# A nanobody against YtxJ, mutation by mutation

The target is the bacillithiol system redox-active protein YtxJ from Bacillaceae; the chain used here may be one domain of it.

Target sequence: MKKIESKEQLTELYKQNEPFFLMKNSTTCPISSEAFNEMESYADSNPAYPVYYLNVQELRDVSHEIAEDLNVKHESPQVLFINKEEVVWNASHWKVTKKNAEKATTQL

Starting nanobody, numbered sequentially along the chain shown: EVQLQASGGGLVQAGGSLRLSCAASRSISSLQSVGWYRQAPGKQRELVASIFSSGDTYYPDSVKGRFAISRDNAENTVYLQMNSLKPEDTAVYYCNTMDEDDDEFWGQGTQVTVSS

Modelled complex:
């Protein structure tokens, strides 16, 4: 996965107007650690769309802004599938899996 | 800030059952998750069950099918029903929560001892 370290990087993704996955990762939660491994495995499988992550503890304001702007409840771990600045699919906690991410792309 | 009180530990024979309780100082319906962890002597603390605000639950394979987590929102309490207990389940059990701001809070432990 590619790490998002700033709001500017996220803004650039929106401008590209391409679908992408964004993971909100918690650096302290064991469930988030498993979810991170699942999404790393998905990203390594040559996925149809790019996979990004941010650490919530490093980007709290950005993480909450995403929830407000895209009208989705904030959770961590959480993966958003974003197309044209709209969340078209999301999963949280134990539902963050490679299998579910693969399935989400078939709903475009 | 969330205060958690874990209780219900004790000594039980292998194959037996025990129910743990975790009482929270505030409403649990707004917390992202409430979970149970355990730590055996000389080992790292490990997750054994979680329940999320959605009502969804999680169990690692070591306890799946034997442990059941549930909640009572009216009593601000989360329960861990432990069935078919094994000596390997002997540990101090802790409840933990993550609030809506991704901050974690821990309760004090309750000892569970499973005799062979």
């Amino acid at each position: 996965m590619k790490k998002i370290e700033s709001k500017e990087q996220l803004t650039e993704l929106y401008k590209q107007n391409e679908p992408f996955f964004l993971m909100k990762n918690s650096t302290t939660c064991p469930i988030s650690s498993e979810a991170f491994n699942e999404m790393e495995s998905y990203a390594d499988s040559n996925p149809a769309y790019p996979v990004y992550y941010l650490n919530v503890q490093e980007l709290r304001d950005v993480s909450h802004e995403i929830a407000e702007d895209l009208n989705v409840k904030h959770e961590s771990p959480q993966v958003l599938f974003i197309n044209k600045e709209e969340v078209v699919w999301n999963a949280s906690h134990w539902k963050v899996t490679k299998k579910n991410a693969e399935k989400a792309t078939t709903q475009l | 800030e969330v205060q958690l009180q874990a209780s219900g530990g004790g000594l039980v024979q292998a194959g037996g059952s025990l129910r743990l309780s975790c009482a929270a100082s505030r409403s649990i319906s707004s917390l992202q998750s409430v979970g149970w962890y355990r730590q055996a002597p000389g080992k790292q603390r490990e997750l054994v069950a979680s329940i999320f605000s959605s009502g969804d639950t999680y169990y690692p394979d070591s306890v799946k099918g034997r442990f059941a987590i549930s909640r009572d929102n009216a009593e601000n309490t989360v329960y861990l029903q432990m069935n078919s207990l094994k000596p390997e389940d002997t540990a101090v059990y802790y409840c933990n929560t993550m609030d809506e701001d991704d901050d974690e809070f821990w309760g004090q432990g309750t000892q569970v001892t499973v005799s062979s």

Every structure and every outcome described here is computed, not measured, so all statements about binding are predictions.

## CDR2 and CDR3 across the target surface

The first mutant carries Phe52→His/Tyr58→His/Asp101→Phe, two changes in CDR2 and one in CDR3. It is computed to be more favorable than the starting design and becomes the baseline. Phe52 sits against the target's Ile31 and His93; His52 keeps His93 and adds a hydrogen bond to Glu75. His58 stays on Trp94, as Tyr58 did, and residue 101 still reaches Arg60 through its backbone. Binder Gln32 also gains contact with Glu75. The new polar link to Glu75 probably helps, but the three mutations came together and none can claim the gain.

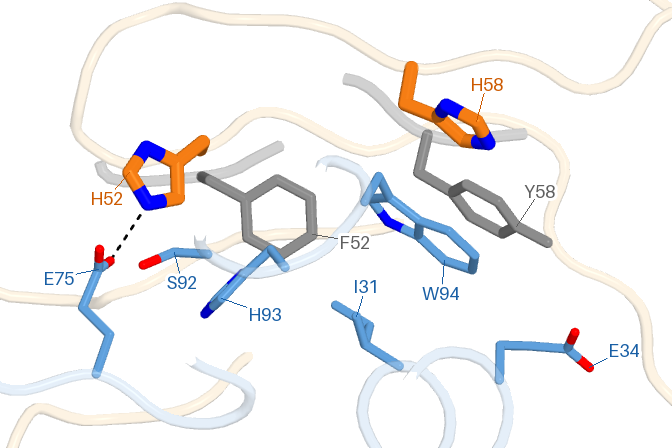
Close-up of Phe52→His and Tyr58→His, with the old side chains in gray, the new ones in orange and target residues, including Glu75, His93 and Trp94, in blue. Dashes in these pictures mark polar contacts in a single prediction; some don't hold up in repeat predictions, and the text doesn't count them.

## CDR1 beside Ile31 and His93

The next mutation is Ser33→Lys in CDR1. The mutant ranks far worse, and the baseline stays. Ser33 is small and only grazes the target's Ile31 and His93. Lys33 has no reliable placement in the computed structure. A likely reason is that a long, charged side chain suits neither the limited space taken by serine nor the nonpolar surface of Ile31.

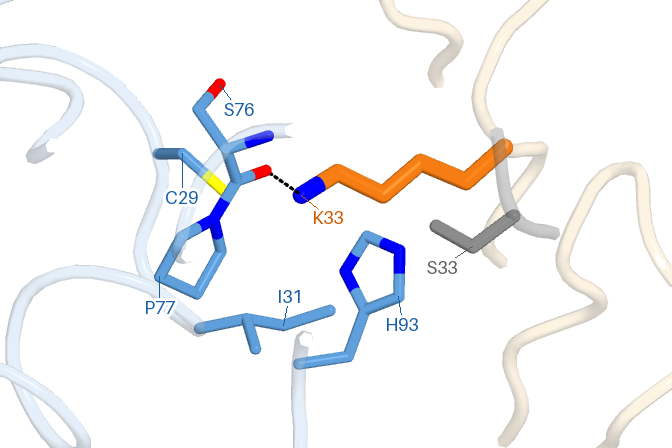
Close-up of Ser33→Lys, with the target's Cys29, Ile31, Ser76, Pro77 and His93.

Gln32→Asn/Ser33→His changes two neighbors in CDR1. Computed binding goes down sharply, so the baseline is kept. Gln32 lies against Glu75, and its side chain hydrogen-bonds to the backbone of Ser76 and to His93. Asn32, one carbon shorter, has only marginal contact with His74, Glu75 and His93. His33 does gain contact with Ile31 and His93, including a hydrogen bond to His93, while Glu104 in CDR3 loses Cys29. The shorter reach of Asn32 may explain the drop, though His33 could share the blame.

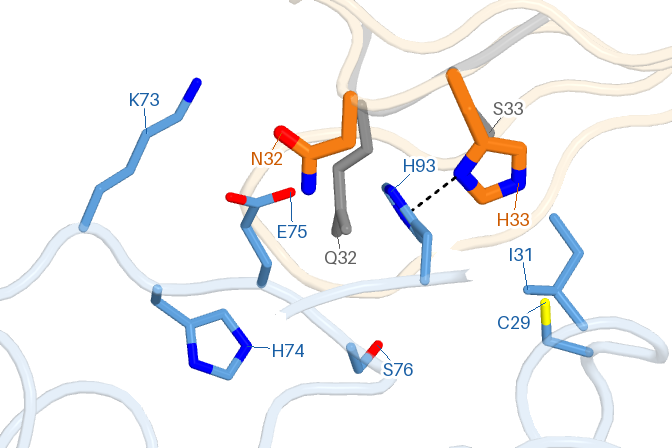
Close-up of Gln32→Asn and Ser33→His, with target residues including Ile31, Glu75, Ser76 and His93.

## CDR2 at Trp94, CDR3 at Ser76

His58→Asn returns to CDR2. It is predicted to be highly damaging, and the mutant is set aside. His58 rests on the target's Trp94, whereas Asn58 cannot be placed with confidence. Asparagine is polar but has no ring, and an aromatic partner is probably what Trp94 favors here.

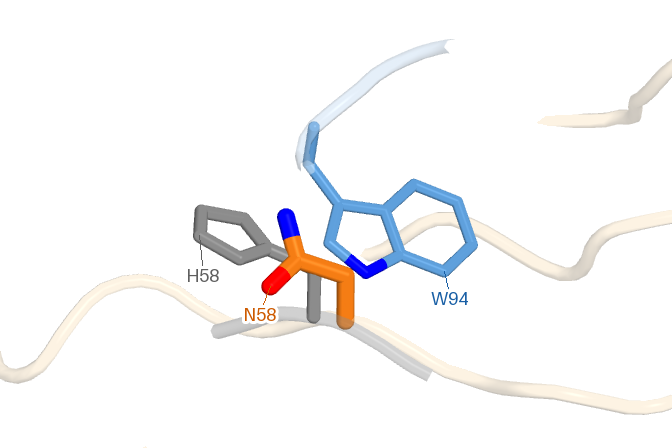
Close-up of His58→Asn, with the target's Trp94.

Met98→Glu is a single mutation in CDR3. The mutant scores above the baseline and replaces it. Met98 lies against the target's Cys29; Glu98 gives up that contact and hydrogen-bonds to Ser76 and His93 instead. Elsewhere on the binder, Ser50 now touches Trp94 and Glu104 touches Thr28. The likely benefit is that a polar, charged side chain can pair with polar neighbors that methionine cannot satisfy.

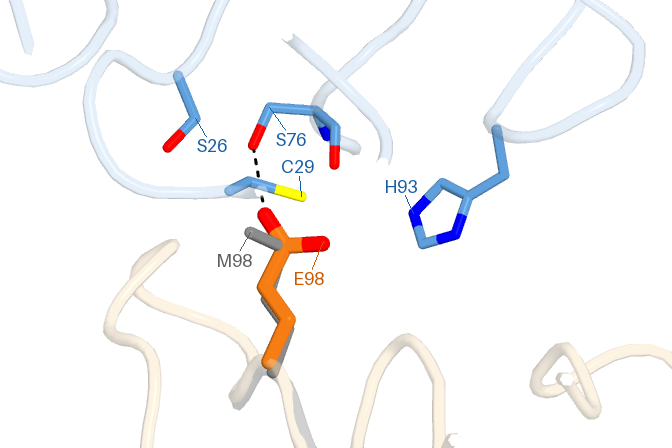
Close-up of Met98→Glu, with the target's Ser26, Cys29, Ser76 and His93.

Ser53→Thr adds one methyl group in CDR2. It is predicted to be tolerated, with essentially no change, and the baseline stays as it was. Ser53 has only marginal contact with the target's Lys73 and Glu75, and Thr53 has no lasting contact at all. With so little at stake in either form, a neutral result is unsurprising.

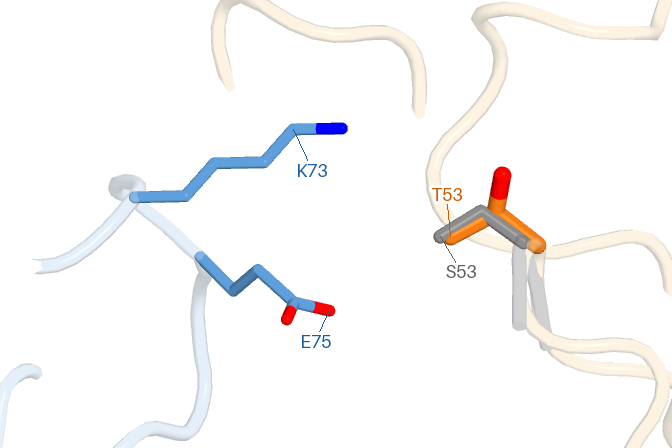
Close-up of Ser53→Thr, with the target's Lys73 and Glu75.

## CDR3 at Thr28 and Cys29

Ser30→Gly/Glu104→Ile pairs a CDR1 mutation with one in CDR3. The mutant ranks better and becomes the baseline. Neither Ser30 nor Gly30 holds a steady contact with the target. Residue 104 lies against Thr28 and Cys29 both before and after, so the list of contacts alone does not explain the gain. Isoleucine may suit this contact better because it buries no charge, but the two mutations were not separated.

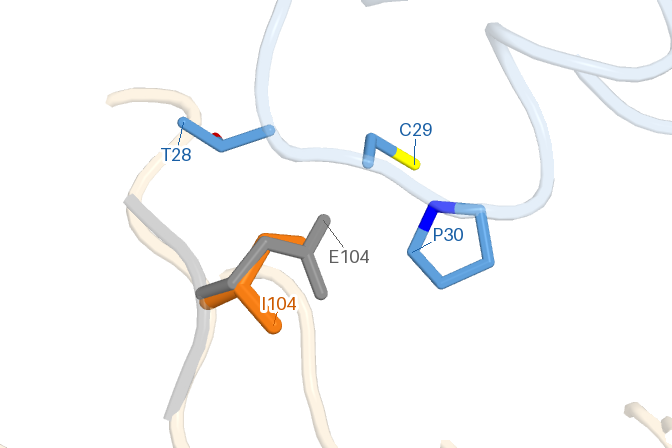
Close-up of Glu104→Ile, with the target's Thr28, Cys29 and Pro30.

Ile104→Phe keeps the position nonpolar but makes it larger and aromatic. The mutant scores far below the baseline, which is retained. Phe104 holds on to Cys29, loses Thr28 and picks up Pro30. The ring is probably too bulky for the space isoleucine fills.

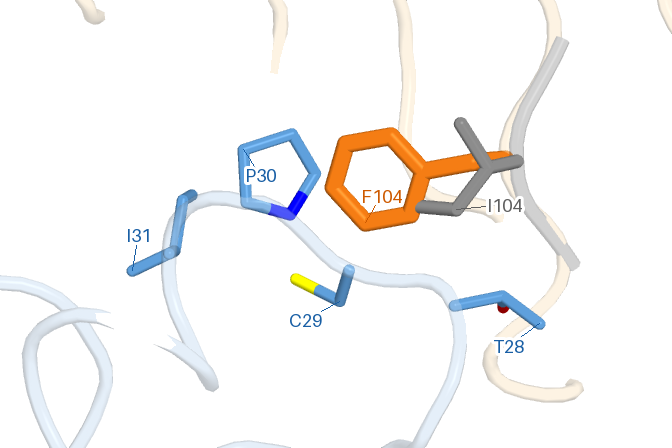
Close-up of Ile104→Phe, with the target's Thr28, Cys29, Pro30 and Ile31.

Ser53→Asn/Asn96→Ser/Ile104→Arg spans CDR2 and CDR3. Computed binding falls heavily, and the baseline stands. Asn53 still only brushes the target, at Lys73 and Glu75, and Ser96 drops a marginal touch on Pro30. Arg104 leaves Thr28 and Cys29 for Pro30. Ser50 also loses its contact with Trp94, and Glu98 its hydrogen bond to His93. A long, charged side chain in place of isoleucine is the most likely cause, though three mutations are mixed here.

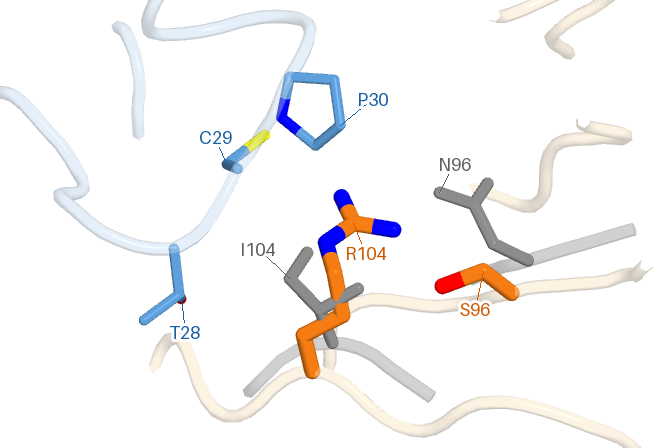
Close-up of Ile104→Arg and Asn96→Ser, with the target's Thr28, Cys29 and Pro30.

## The acidic stretch of CDR3

Asp102→Glu lengthens an acidic side chain by one carbon. It is computed to be strongly unfavorable, and the baseline is unchanged. Asp102 lies against the target's Val56 and His74, forms a salt bridge with Arg60 and hydrogen-bonds to His74 and Ser76. Glu102 keeps the salt bridge and those hydrogen bonds, but its packing shifts to Ser26 and Ser76, and its backbone now bonds to Thr28. Nearby, Glu98 loses its hydrogen bond to His93 and Ser50 its contact with Trp94. Charge is preserved, so the added length is the probable problem.

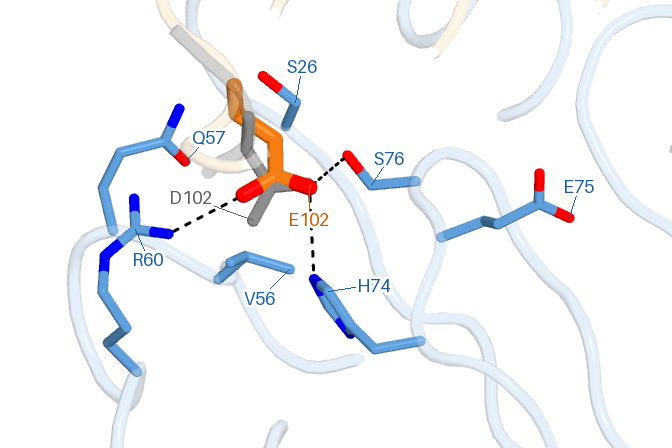
Close-up of Asp102→Glu, with target residues including Val56, Arg60, His74 and Ser76.

Glu98→Ser shortens the side chain at position 98 and removes its charge. The mutant ranks worse, and glutamate stays. Glu98 hydrogen-bonds to Ser76 and His93, while Ser98 has no steady contact with the target. Serine is polar too, but presumably too short to reach these partners.

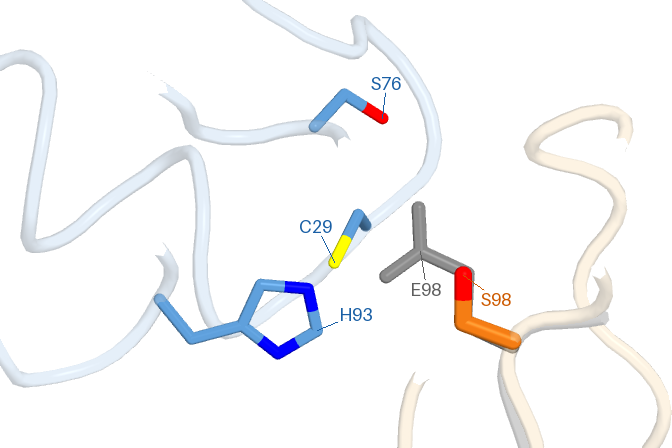
Close-up of Glu98→Ser, with the target's Cys29, Ser76 and His93.

Phe101→Ser swaps a large aromatic side chain for a small polar one. It ranks about level with the baseline, which keeps Phe101. In both forms, the contact with the target is a hydrogen bond from the binder's backbone to Arg60. The side chain takes no part in that bond, which probably explains why the change matters so little.

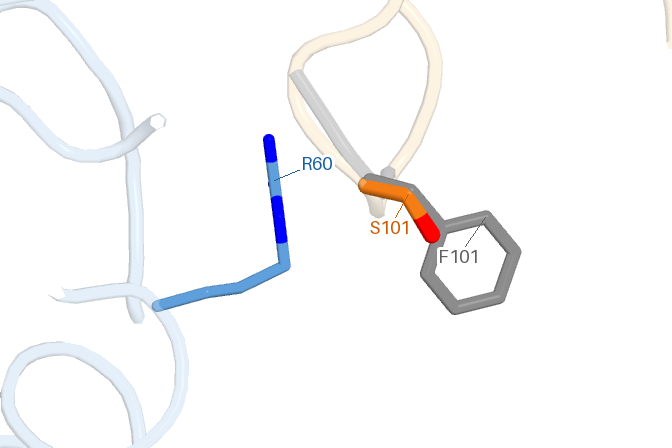
Close-up of Phe101→Ser, with the target's Arg60.

Asp102→Tyr replaces the acid with a bulky aromatic residue. The mutation is predicted to be severely damaging, and the baseline holds. Asp102's salt bridge with Arg60, its hydrogen bonds to His74 and Ser76, and its contact with Val56 have no dependable replacement, because Tyr102 has no trustworthy position. Tyrosine is both larger and uncharged, so it likely fails to satisfy Arg60.

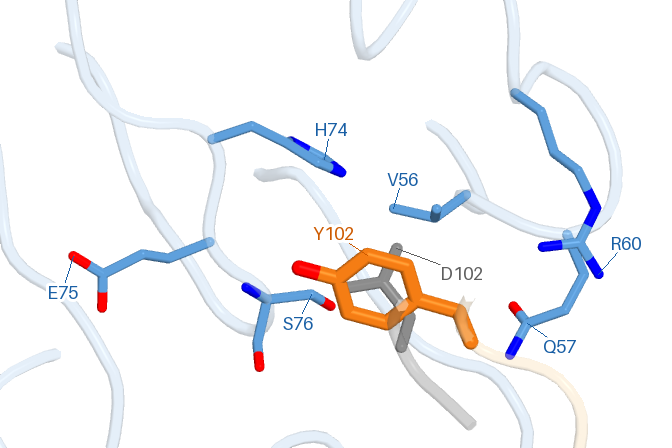
Close-up of Asp102→Tyr, with target residues including Val56, Arg60, His74 and Ser76.

## CDR2 around Trp94 and Lys95

Ser50→Thr/Asp56→Met changes two CDR2 residues. The mutant ranks far worse and is not carried forward. Ser50 touches Trp94 and hydrogen-bonds to it; Asp56 forms a salt bridge with the target's Lys95. Neither Thr50 nor Met56 is placed with confidence. Methionine has no charge to offer Lys95, a plausible source of the loss, but the contribution of Thr50 is not isolated.

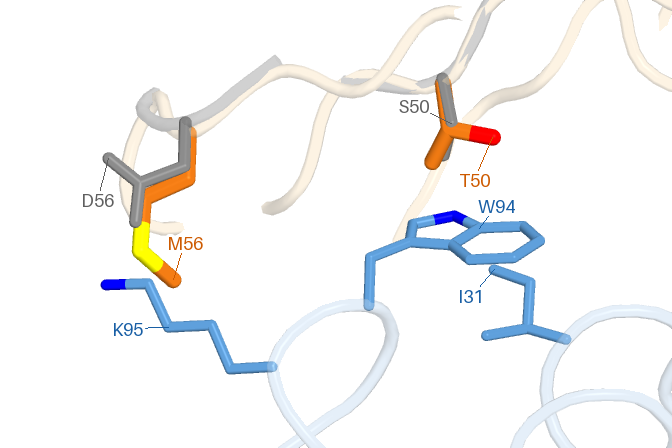
Close-up of Ser50→Thr and Asp56→Met, laid onto the earlier design's pose, with the target's Ile31, Trp94 and Lys95.

His58→Leu tests a nonpolar side chain without a ring. Computed binding goes down by a large margin, and His58 remains. Leu58 still rests on Trp94, and Asp56 now touches it as well, but Leu47 and Ser50 both lose their contacts there, including Ser50's hydrogen bond. As with asparagine, the missing aromatic ring is a reasonable explanation.

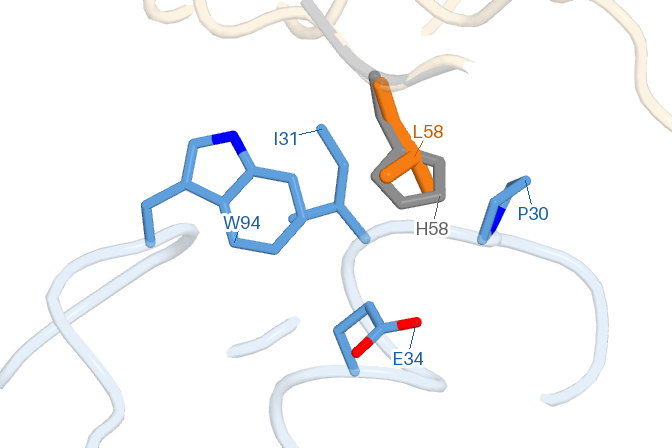
Close-up of His58→Leu, with the old binder laid onto the new pose and the target's Pro30, Ile31, Glu34 and Trp94.

## CDR1 and CDR3 changed together

Ser33→Thr/Asp102→Phe joins a small change in CDR1 to a large one in CDR3. The mutant scores far below the baseline, which stays. Ser33 has only slight contact with Ile31 and His93, whereas Asp102 carries the salt bridge and hydrogen bonds already described. Neither new side chain has a confident placement. Phenylalanine cannot supply the negative charge facing Arg60, which probably weighs heavily, but the share due to Thr33 is unknown.

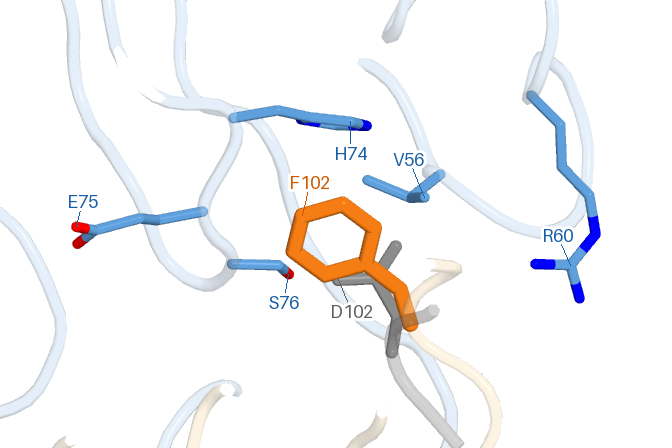
Close-up of Asp102→Phe, with the target's Val56, Arg60, His74, Glu75 and Ser76.

Ser33→His/Glu98→His places a histidine in each loop. The pair is predicted to be very damaging, and the baseline is kept. His33 packs against Ile31 and His93. His98 touches Cys29 and Ser76 and hydrogen-bonds to Ser76, but no longer to His93. His52 gains a bond to His93, while Ser50 loses Trp94 and Asp102 loses its salt bridge with Arg60. That lost charge pairing may outweigh the new contacts; which histidine is responsible stays open.

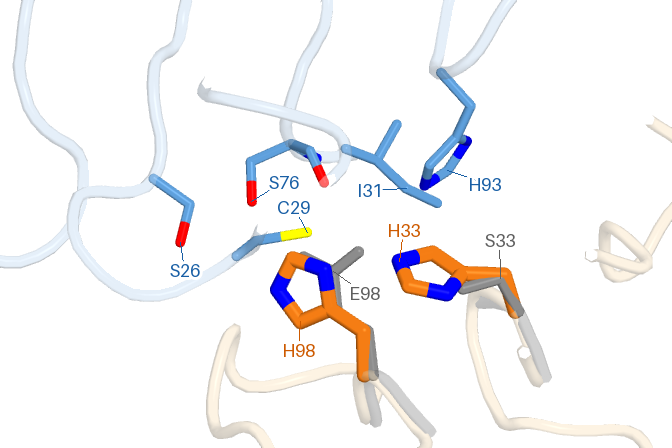
Close-up of Glu98→His and Ser33→His, with target residues including Cys29, Ile31, Ser76 and His93.

Gln32→Lys/His58→Val/Ile104→Gln alters all three CDRs. The mutant ranks far worse, leaving the baseline in place. Gln32's bonds to Ser76 and His93, His58's contact with Trp94 and Ile104's contact with Thr28 and Cys29 are all put at risk, and none of the three replacements is reliably placed. Valine lacks a ring and glutamine is polar where isoleucine was not, so both are plausible contributors, but the mutations cannot be ranked.

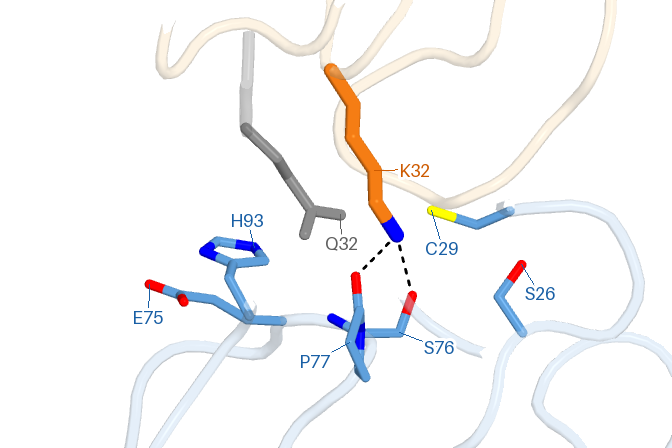
Close-up of Gln32→Lys, with target residues including Glu75, Ser76 and His93.

## The resulting complex

The overall best design is therefore the baseline with Ser30→Gly, Phe52→His, Tyr58→His, Met98→Glu, Asp101→Phe and Glu104→Ile. It is computed to be far more favorable than the starting design, and its interface is predicted with confidence.

Final nanobody: EVQLQASGGGLVQAGGSLRLSCAASRSISGLQSVGWYRQAPGKQRELVASIHSSGDTHYPDSVKGRFAISRDNAENTVYLQMNSLKPEDTAVYYCNTEDEFDDIFWGQGTQVTVSS

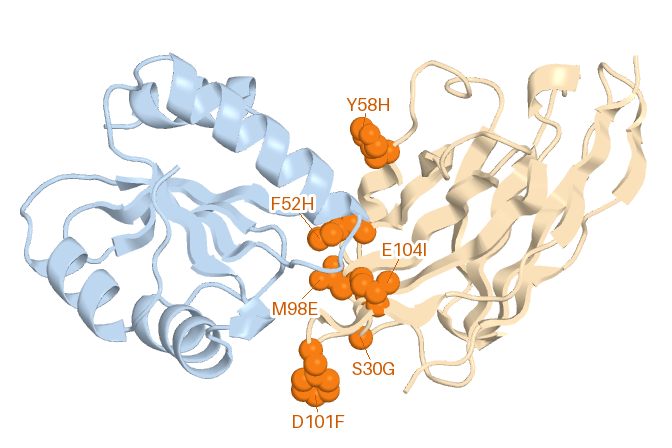
The whole final complex, with the target in pale blue, the binder in pale orange and the side chains that differ from the start as orange spheres.

## What this target wants from a binder

The predictions favor an acidic side chain of exactly aspartate's length at position 102, facing Arg60, His74 and Ser76: glutamate, tyrosine and, in a double mutant, phenylalanine all rank far worse. Asp103 also forms a salt bridge with Arg60, and Asp56 one with Lys95. Neither was tested alone, but keeping both acids is the cautious choice.

Trp94 favors an aromatic partner at position 58. Histidine serves in the best design, while asparagine and leucine each cost a great deal. Position 98 does best with glutamate, which reaches Ser76 and His93; serine is too short, and histidine fell only alongside another mutation. At 104, beside Thr28 and Cys29, isoleucine is favored. Phenylalanine alone is far worse, and arginine and glutamine fell in combinations.

In CDR1, Gln32 is worth keeping for its bonds to Ser76 and His93, although its replacements were never tested alone. Ser33 is best left small: lysine is strongly unfavorable, and histidine and threonine appear only in failing combinations. His52, which bonds to Glu75, arrived in a favorable trio, so its own value is likely but unproven.

Positions 53 and 101 offer more freedom, since Ser53→Thr and Phe101→Ser change almost nothing. The main things to avoid are extra bulk at 102 and 104, loss of the ring at 58, and loss of acidic charge opposite Arg60. New contacts alone are a poor guide: several mutants gain some and still rank far worse.